# An antibody Fv against a ribbon-helix-helix protein

The binder covers a largely helical surface on a ribbon-helix-helix domain-containing protein from Alphaproteobacteria. This surface combines hydrophobic and charged side chains with a short polar loop.

Target sequence: MSLIKRSFSLSGHRTSVALEPEFWTMLTNIASGQSQTLAQLIAMVDASRNPDRPLASALRVLALEAALRMAGIKQAEQS

Starting Fv: VH: EVTLKESGPALVKPTQTLTLTCTFSGFSLNKIDLSLGWIRQPPGKALEWLANIHVNDNKQYNPSLKNRLTISKDTSKNQVVLTMTNMDPVDTATYYCARNIFFDLDVWGQGTMVTVSS VL: DIQMTQSPSSLSASVGDRVTITCLASEDINNLLAWYQQKPGKAPKLLILAASNLASGVPSRFSGSGSGTDYTLTISSLQPEDFATYYCQQSNKRALTFGGGTKVEIK

Predicted complex (target, then binder):
Amino acid sequence: MSLIKRSFSLSGHRTSVALEPEFWTMLTNIASGQSQTLAQLIAMVDASRNPDRPLASALRVLALEAALRMAGIKQAEQS
Amino acid sequence: EVTLKESGPALVKPTQTLTLTCTFSGFSLNKIDLSLGWIRQPPGKALEWLANIHVNDNKQYNPSLKNRLTISKDTSKNQVVLTMTNMDPVDTATYYCARNIFFDLDVWGQGTMVTVSS
Amino acid sequence: DIQMTQSPSSLSASVGDRVTITCLASEDINNLLAWYQQKPGKAPKLLILAASNLASGVPSRFSGSGSGTDYTLTISSLQPEDFATYYCQQSNKRALTFGGGTKVEIK
Repeated sequence: MSLIKRSFSLSGHRTSVALEPEFWTMLTNIASGQSQTLAQLIAMVDASRNPDRPLASALRVLALEAALRMAGIKQAEQS
Repeated sequence: EVTLKESGPALVKPTQTLTLTCTFSGFSLNKIDLSLGWIRQPPGKALEWLANIHVNDNKQYNPSLKNRLTISKDTSKNQVVLTMTNMDPVDTATYYCARNIFFDLDVWGQGTMVTVSS
Repeated sequence: DIQMTQSPSSLSASVGDRVTITCLASEDINNLLAWYQQKPGKAPKLLILAASNLASGVPSRFSGSGSGTDYTLTISSLQPEDFATYYCQQSNKRALTFGGGTKVEIK
């Protein structure tokens, strides 16, 4: 029960992403709060991420940043 | 220091198109978690969200107004532009630009009052 | 759209009073609720995010609580600068929606 796999059409091909349920929940909340489908959010992160950073890693960090803001924890400025 | 400033006409006639510009400084619209948006407030009434735009040009619109609203950005000028068609006296309000980080609106402009009348 | 019902619409209070304002959502909003303070002629200012976490620079006399559909803003000891209108706002779904506001006036 550690990872849940979901498939998305990204850049014209299908890509599978496996994340822990807690990350899927937060990503769904982020997408819903911005009037986007989960697939739209995933595609946005994929298109804007540093190519050296795996998609799953970028998604986990986004979810963590949202959780830290919800907890009232100030985040260091990123370059 | 993060600032947002709204500009546009104070008076428009019914059926005209309103164009508002938000000029921002002190940050770049360069992260997925950030968006810039527009909120309006009729005199003495509640706040109403209108639209948001993200760095990747993803946009969200209030569903009740979606056919009347267009949001765009010009990153070279640090500007976000809202266009609202077919204005009516009920659209008389103060229009605010605000920065959204994930789930909340952390910085607001001073607002600009727009009156719609003959 | 999620409807936000805020009560009371107005209240009168004295400096030093404990003030409580409620916000009811038409469905579970998963603590994705912010509170804003607005003074006459000014833009709203973020007070509380995620139902209970104070924004930077907000005095500790402000607190938020609640879960599910029921949320509360409390001012433990009202100060002269706290006379304003307060709005709740949900960000759980689609159109961000605000409560109708609560005007806090001097008694």

All structures and binding outcomes here are predictions from modelled complexes, not measurements. Numbering runs sequentially along each chain; binder residues carry VH or VL, and all others belong to the target. Each variant is compared with the reference, the best design so far.

## CDR-H1, CDR-H2 and their neighbours

Would changing VH isoleucine 32 to threonine help or hurt the interaction?

Prediction: Neither, really. VH Ile32 rests against Met44 and Leu62. Threonine keeps Met44, exchanges Leu62 for Val45 and hydrogen-bonds to Gln34 through its backbone. Gains and losses appear to balance, and the starting design remains the reference.

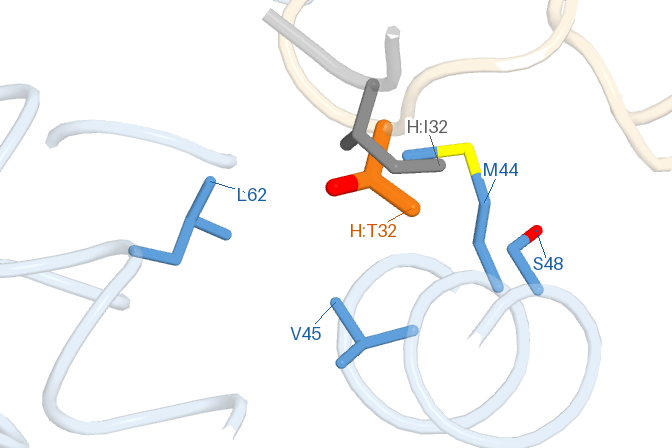
VH isoleucine 32 to threonine beside Met44, Val45 and Leu62, with the old side chain gray, the new one orange and target residues blue. The close-ups each come from a single predicted structure, whose polar contacts are dashed; only those that persist from model to model count as bonds in the text.

Does binding rise after changing VH asparagine 58 to serine and VH glutamine 60 to serine?

Prediction: Yes, it rises. VH Ser58 preserves a hydrogen bond to Gln36, while VH Ser60 bonds to the backbone of Ser35 instead of Gln34. Elsewhere, VH Asp33 and VH Ser35 gain bonds to Gln34, and VH Asp33 no longer lies near the like-charged Glu65. Shorter side chains may let the target loop settle better, though neither substitution is isolated. Both enter the reference.

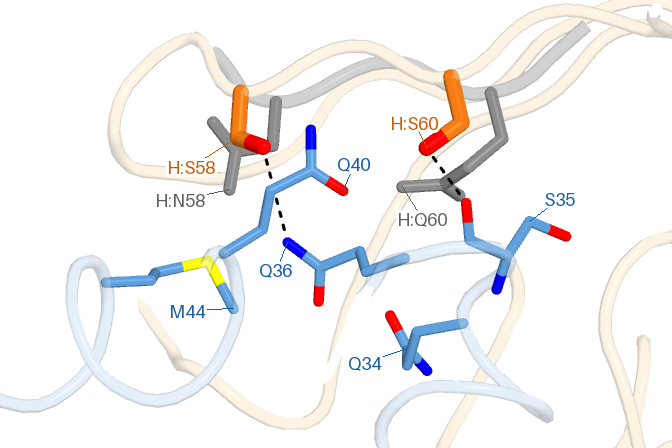
VH asparagine 58 to serine and VH glutamine 60 to serine, beside target Gln34, Ser35 and Gln36.

What is the effect of changing VH serine 58 to asparagine and VL lysine 93 to glycine?

Prediction: Neutral, with binding essentially unaltered. Either residue at VH 58 hydrogen-bonds to Gln36, and either at VL 93 only grazes Ser32. Both positions seem tolerant of these exchanges, and the reference stands.

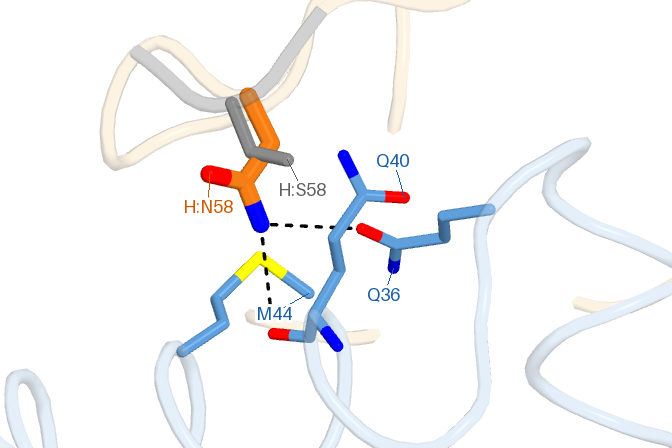
VH serine 58 to asparagine, beside target Gln36, Gln40 and Met44.

Does changing VH histidine 54 to tyrosine, along with VH serine 58 to asparagine, help or hurt?

Prediction: It hurts. Tyrosine retains histidine's hydrogen bond to the Gln34 backbone but loses the bond to its side chain and the packing against Gln36. VH Asn58 makes only glancing contact, while VH Ser35 and VH Asn100 also release Gln34. The larger ring may disturb this polar network, although the pairing leaves the cause uncertain. Neither substitution is kept.

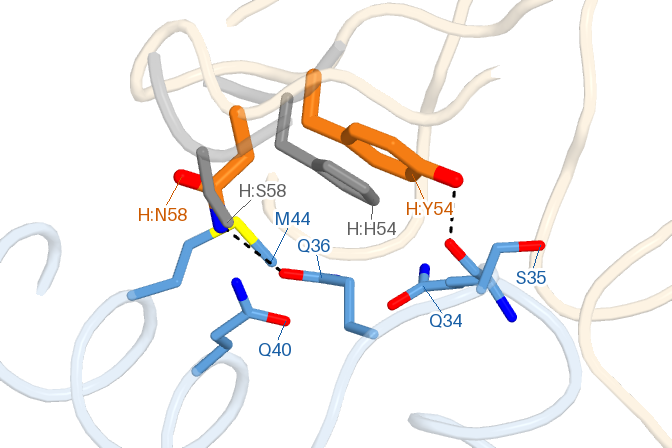
VH histidine 54 to tyrosine and VH serine 58 to asparagine, beside target Gln34, Gln36 and Met44.

## CDR-H3 and CDR-L3

With VH aspartate 104 changed to tryptophan, would the complex be more or less stable?

Prediction: Less stable. VH Asp104 forms a salt bridge with Arg69, whereas tryptophan merely brushes Arg69 and Met70. A large neutral ring apparently cannot replace the charge pair, so aspartate stays.

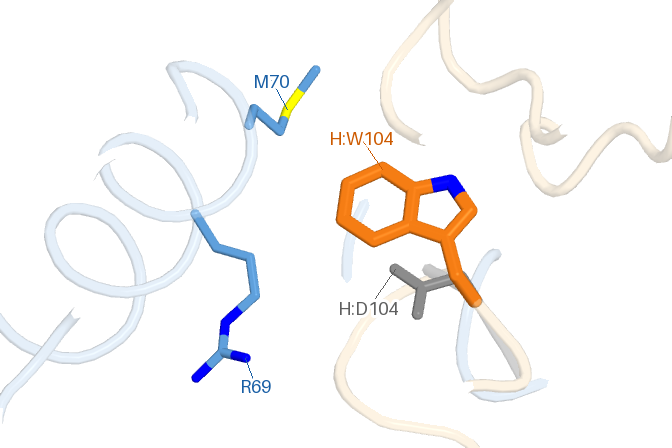
VH aspartate 104 to tryptophan, beside target Arg69 and Met70.

Would changing VL serine 91 to isoleucine help or hurt the interaction?

Prediction: It would hurt. VL Ser91 and Gly33 share a hydrogen bond between their backbones. Isoleucine loses it, making little contact with Asn29 or Gly33, and VH Asn100 also loses its bond to Gly33. Branched bulk probably hinders the close approach these bonds need. Serine is retained.

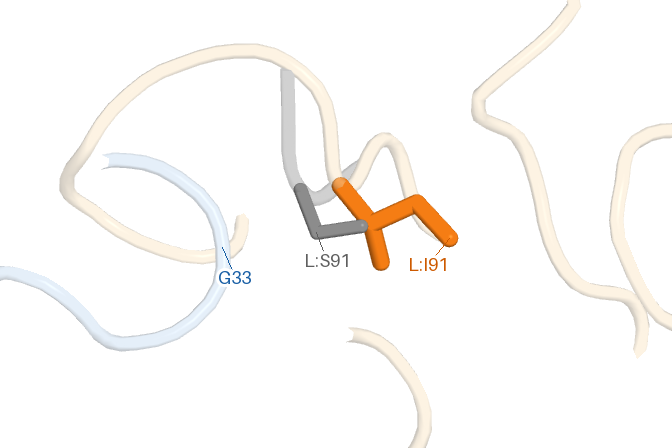
VL serine 91 to isoleucine, beside target Gly33.

Does binding rise after changing VH phenylalanine 103 to serine and VH aspartate 104 to tyrosine?

Prediction: No, it falls sharply. VH Phe103 lies against Asn29, Ile30, Ala66 and Met70, while serine reaches only Gly33. Tyrosine touches Met70 but gives up the Arg69 salt bridge, and the binder shifts on the target. Losing hydrophobic packing and a charge pair together probably unseats CDR-H3. The reference is unchanged.

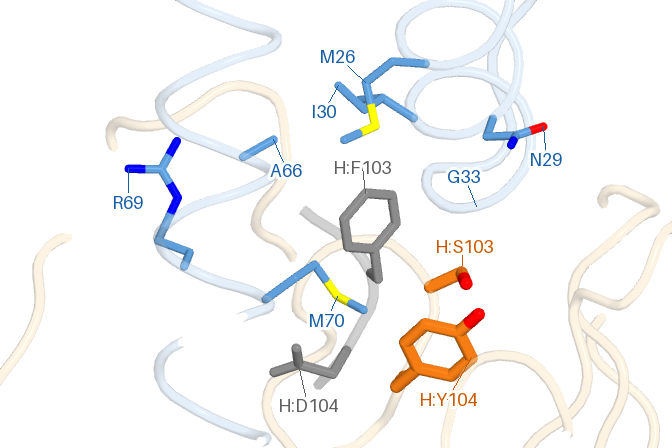
VH phenylalanine 103 to serine and VH aspartate 104 to tyrosine, beside target Ile30, Gly33, Arg69 and Met70.

How does changing VH phenylalanine 102 to glutamine affect binding?

Prediction: Unfavourably, as binding suffers. The ring nestles among Ile30, Leu62, Glu65, Ala66 and Arg69. Glutamine keeps the hydrogen bond from its backbone to Gln34 but packs only against Ala66. A flexible polar side chain seems to fill this space between helices poorly, so phenylalanine remains.

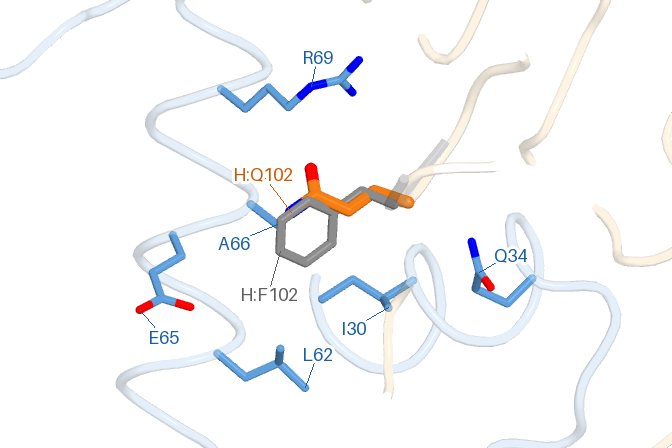
VH phenylalanine 102 to glutamine, among target Ile30, Leu62, Glu65, Ala66 and Arg69.

Does changing VH phenylalanine 103 to leucine, with VL leucine 96 to tyrosine, help or hurt?

Prediction: It hurts greatly. VH Leu103 keeps Ile30 and Met70 and adds Gly33, but loses Asn29 and Ala66. VL Tyr96 touches Gly33 as leucine did. Nearby, VH Ser35 loses its bond to Gln34, and VH Asn100 its bond to Gly33. Reduced packing and crowding by tyrosine could both contribute. Neither substitution is carried forward.

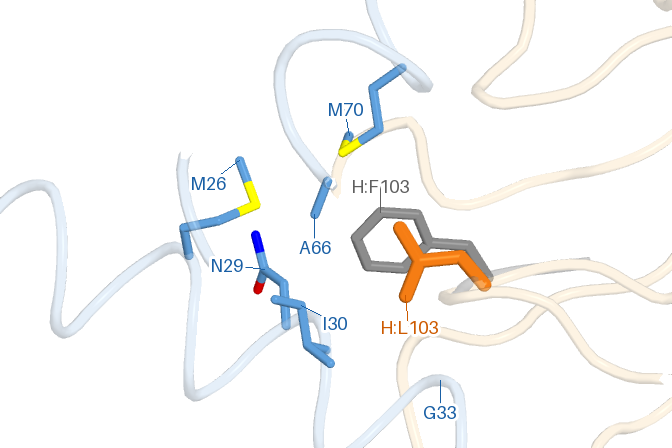
VH phenylalanine 103 to leucine, among target Asn29, Ile30, Ala66 and Met70.

Would changing VL serine 91 to arginine and VL asparagine 92 to lysine make the complex more or less stable?

Prediction: Less stable. The original residues use their backbones to hydrogen-bond with Gly33 and Ser32, respectively, and their replacements only skim those partners. Contacts around VH His54 also rearrange. Long, charged side chains may be hard to accommodate so near the helix. The reference stands.

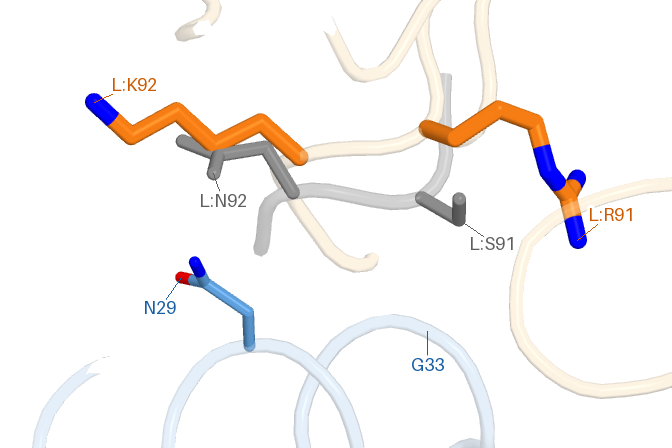
VL serine 91 to arginine and VL asparagine 92 to lysine, beside target Asn29 and Gly33.

## The VH loops around Gln34, Met44 and Arg69

Would changing VH aspartate 33 to glycine and VH serine 58 to asparagine help or hurt the interaction?

Prediction: It would help. VH Gly33 keeps the bond from its backbone to Gln34, VH Asn58 packs against Gln36 where serine hydrogen-bonded, and the VL Arg94 backbone gains a bond to Ser35. These contacts do not clearly explain the gain. Removing an acid that approaches Glu65 in some models may help, but glycine is not tested alone. Both substitutions join the reference.

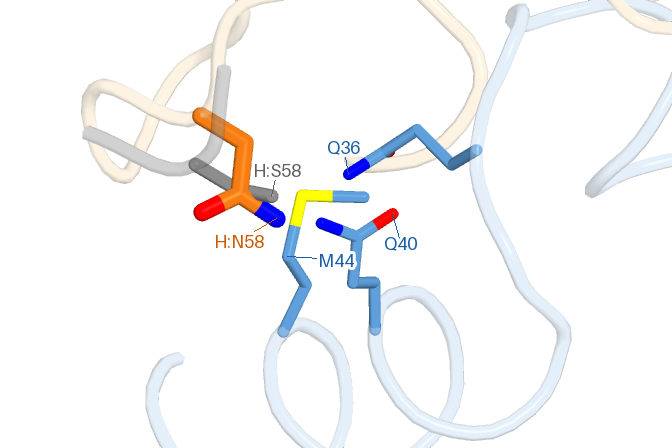
VH serine 58 to asparagine, near target Gln36, Gln40 and Met44.

Does binding rise after changing VH asparagine 100 to leucine and VH aspartate 104 to glycine?

Prediction: No, it falls. VH Asn100 hydrogen-bonds to Gln34 and the Gly33 backbone, whereas nonpolar leucine simply leans on Gln34. VH Gly104 makes no lasting contact. VH Asp106 takes over the Arg69 salt bridge, apparently without offsetting the combined losses. Both substitutions are dropped.

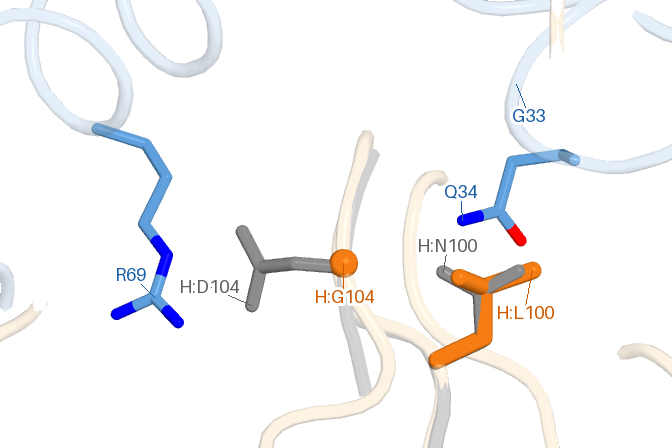
VH asparagine 100 to leucine and VH aspartate 104 to glycine, beside target Gly33, Gln34 and Arg69.

What is the effect of changing VH histidine 54 to phenylalanine?

Prediction: Unfavourable, with weaker binding. Phenylalanine still touches Gln34 but loses the hydrogen bond to its backbone, along with packing against Gln36 and Met44. Neighbouring bonds to Gly33 and Gln34 disappear too. Together with the tyrosine variant, this suggests the site suits a compact, polar ring. Histidine stays.

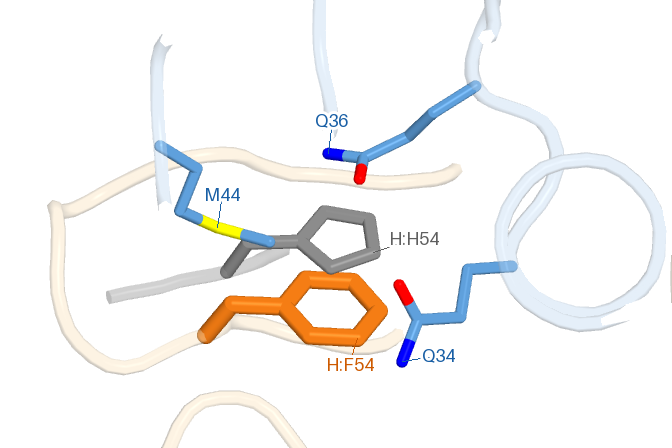
VH histidine 54 to phenylalanine, beside target Gln34, Gln36 and Met44.

Does changing VH asparagine 56 to phenylalanine, with VH aspartate 104 to glutamine, help or hurt?

Prediction: It hurts severely. In the reference, VH Asn56 rests on Met44 and VH Asp104 pairs with Arg69. The variant cannot be placed reliably on the target, so its contacts are unknown. Added bulk and lost charge are both plausible causes. The reference is retained.

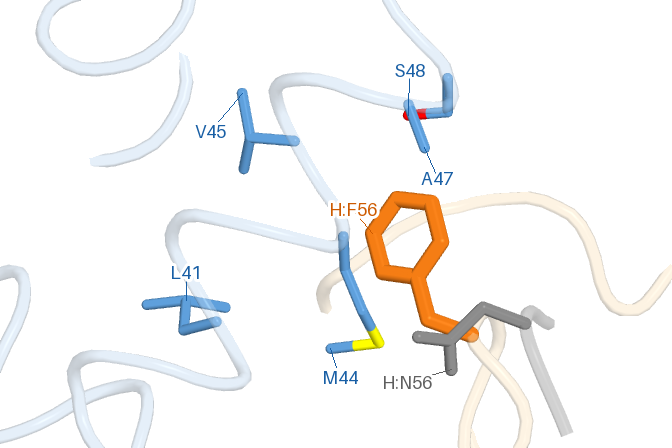
VH asparagine 56 to phenylalanine, with the variant overlaid on the reference pose, near target Met44, Ala47 and Ser48.

## CDR-L3 beside Ser32 and Ser35

With VL arginine 94 changed to tyrosine, would the complex be more or less stable?

Prediction: Less stable. Arginine lies along Ser35 and Gln36, its backbone hydrogen-bonded to Ser35. Tyrosine keeps only the Ser35 packing, and VH Asn100 loses its bond to Gly33. A rigid ring may follow this loop less well than a flexible chain. Arginine remains.

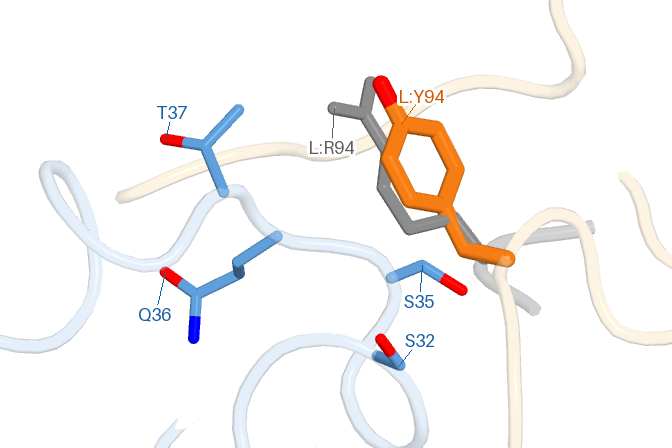
VL arginine 94 to tyrosine, beside target Ser32, Ser35 and Gln36.

Would changing VL asparagine 92 to glycine help or hurt the interaction?

Prediction: It would help. The hydrogen bond to Ser32 comes from the binder's backbone and survives removal of the side chain. Elsewhere, VH His54 gains a bond to the Gln34 side chain and VH Asn58 gains contact with Met44. Glycine may let the whole Fv seat more snugly. This variant becomes the reference.

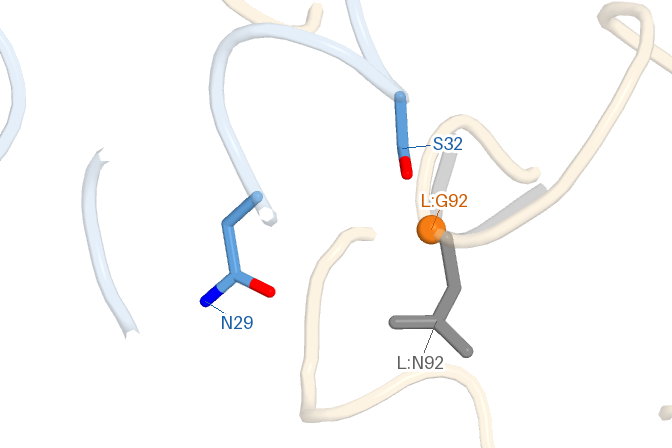
VL asparagine 92 to glycine, beside target Asn29 and Ser32.

## The whole interface

The best design overall carries VH aspartate 33 to glycine, VH glutamine 60 to serine and VL asparagine 92 to glycine, with VH 58 back at its original asparagine. It is predicted to bind far better than the start, and its interface is modelled with confidence.

Final Fv: VH: EVTLKESGPALVKPTQTLTLTCTFSGFSLNKIGLSLGWIRQPPGKALEWLANIHVNDNKSYNPSLKNRLTISKDTSKNQVVLTMTNMDPVDTATYYCARNIFFDLDVWGQGTMVTVSS VL: DIQMTQSPSSLSASVGDRVTITCLASEDINNLLAWYQQKPGKAPKLLILAASNLASGVPSRFSGSGSGTDYTLTISSLQPEDFATYYCQQSGKRALTFGGGTKVEIK

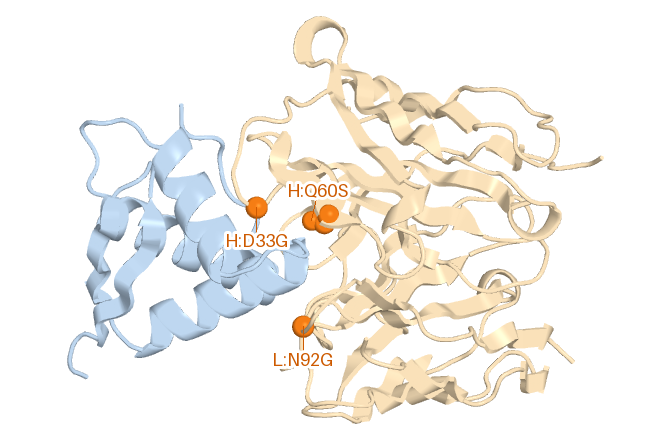
The final complex, with the target pale blue, the binder pale orange and side chains that differ from the start as orange spheres.

Against the target's helices, the predictions favour aromatic rings and a matching charge: VH Phe102 and VH Phe103 cover the patch formed by Ile30, Leu62, Ala66 and Met70, while VH Asp104 pairs with Arg69. From Gly33 to Gln36, they favour compact hydrogen-bonding side chains, as in VH Ser35, VH His54, VH Ser60 and VH Asn100, with flexible VL Arg94 alongside. Small residues suit VH 33, VL 91 and VL 92, where the backbone makes the contact.

Some of these preferences rest on paired substitutions or on contacts alone, and VH 32, VH 58 and VL 93 appear to allow some latitude. The predictions argue against removing the CDR-H3 rings or the acid facing Arg69, disrupting the polar network around Gln34, or adding bulk where CDR-L3 approaches Ser32 and Gly33.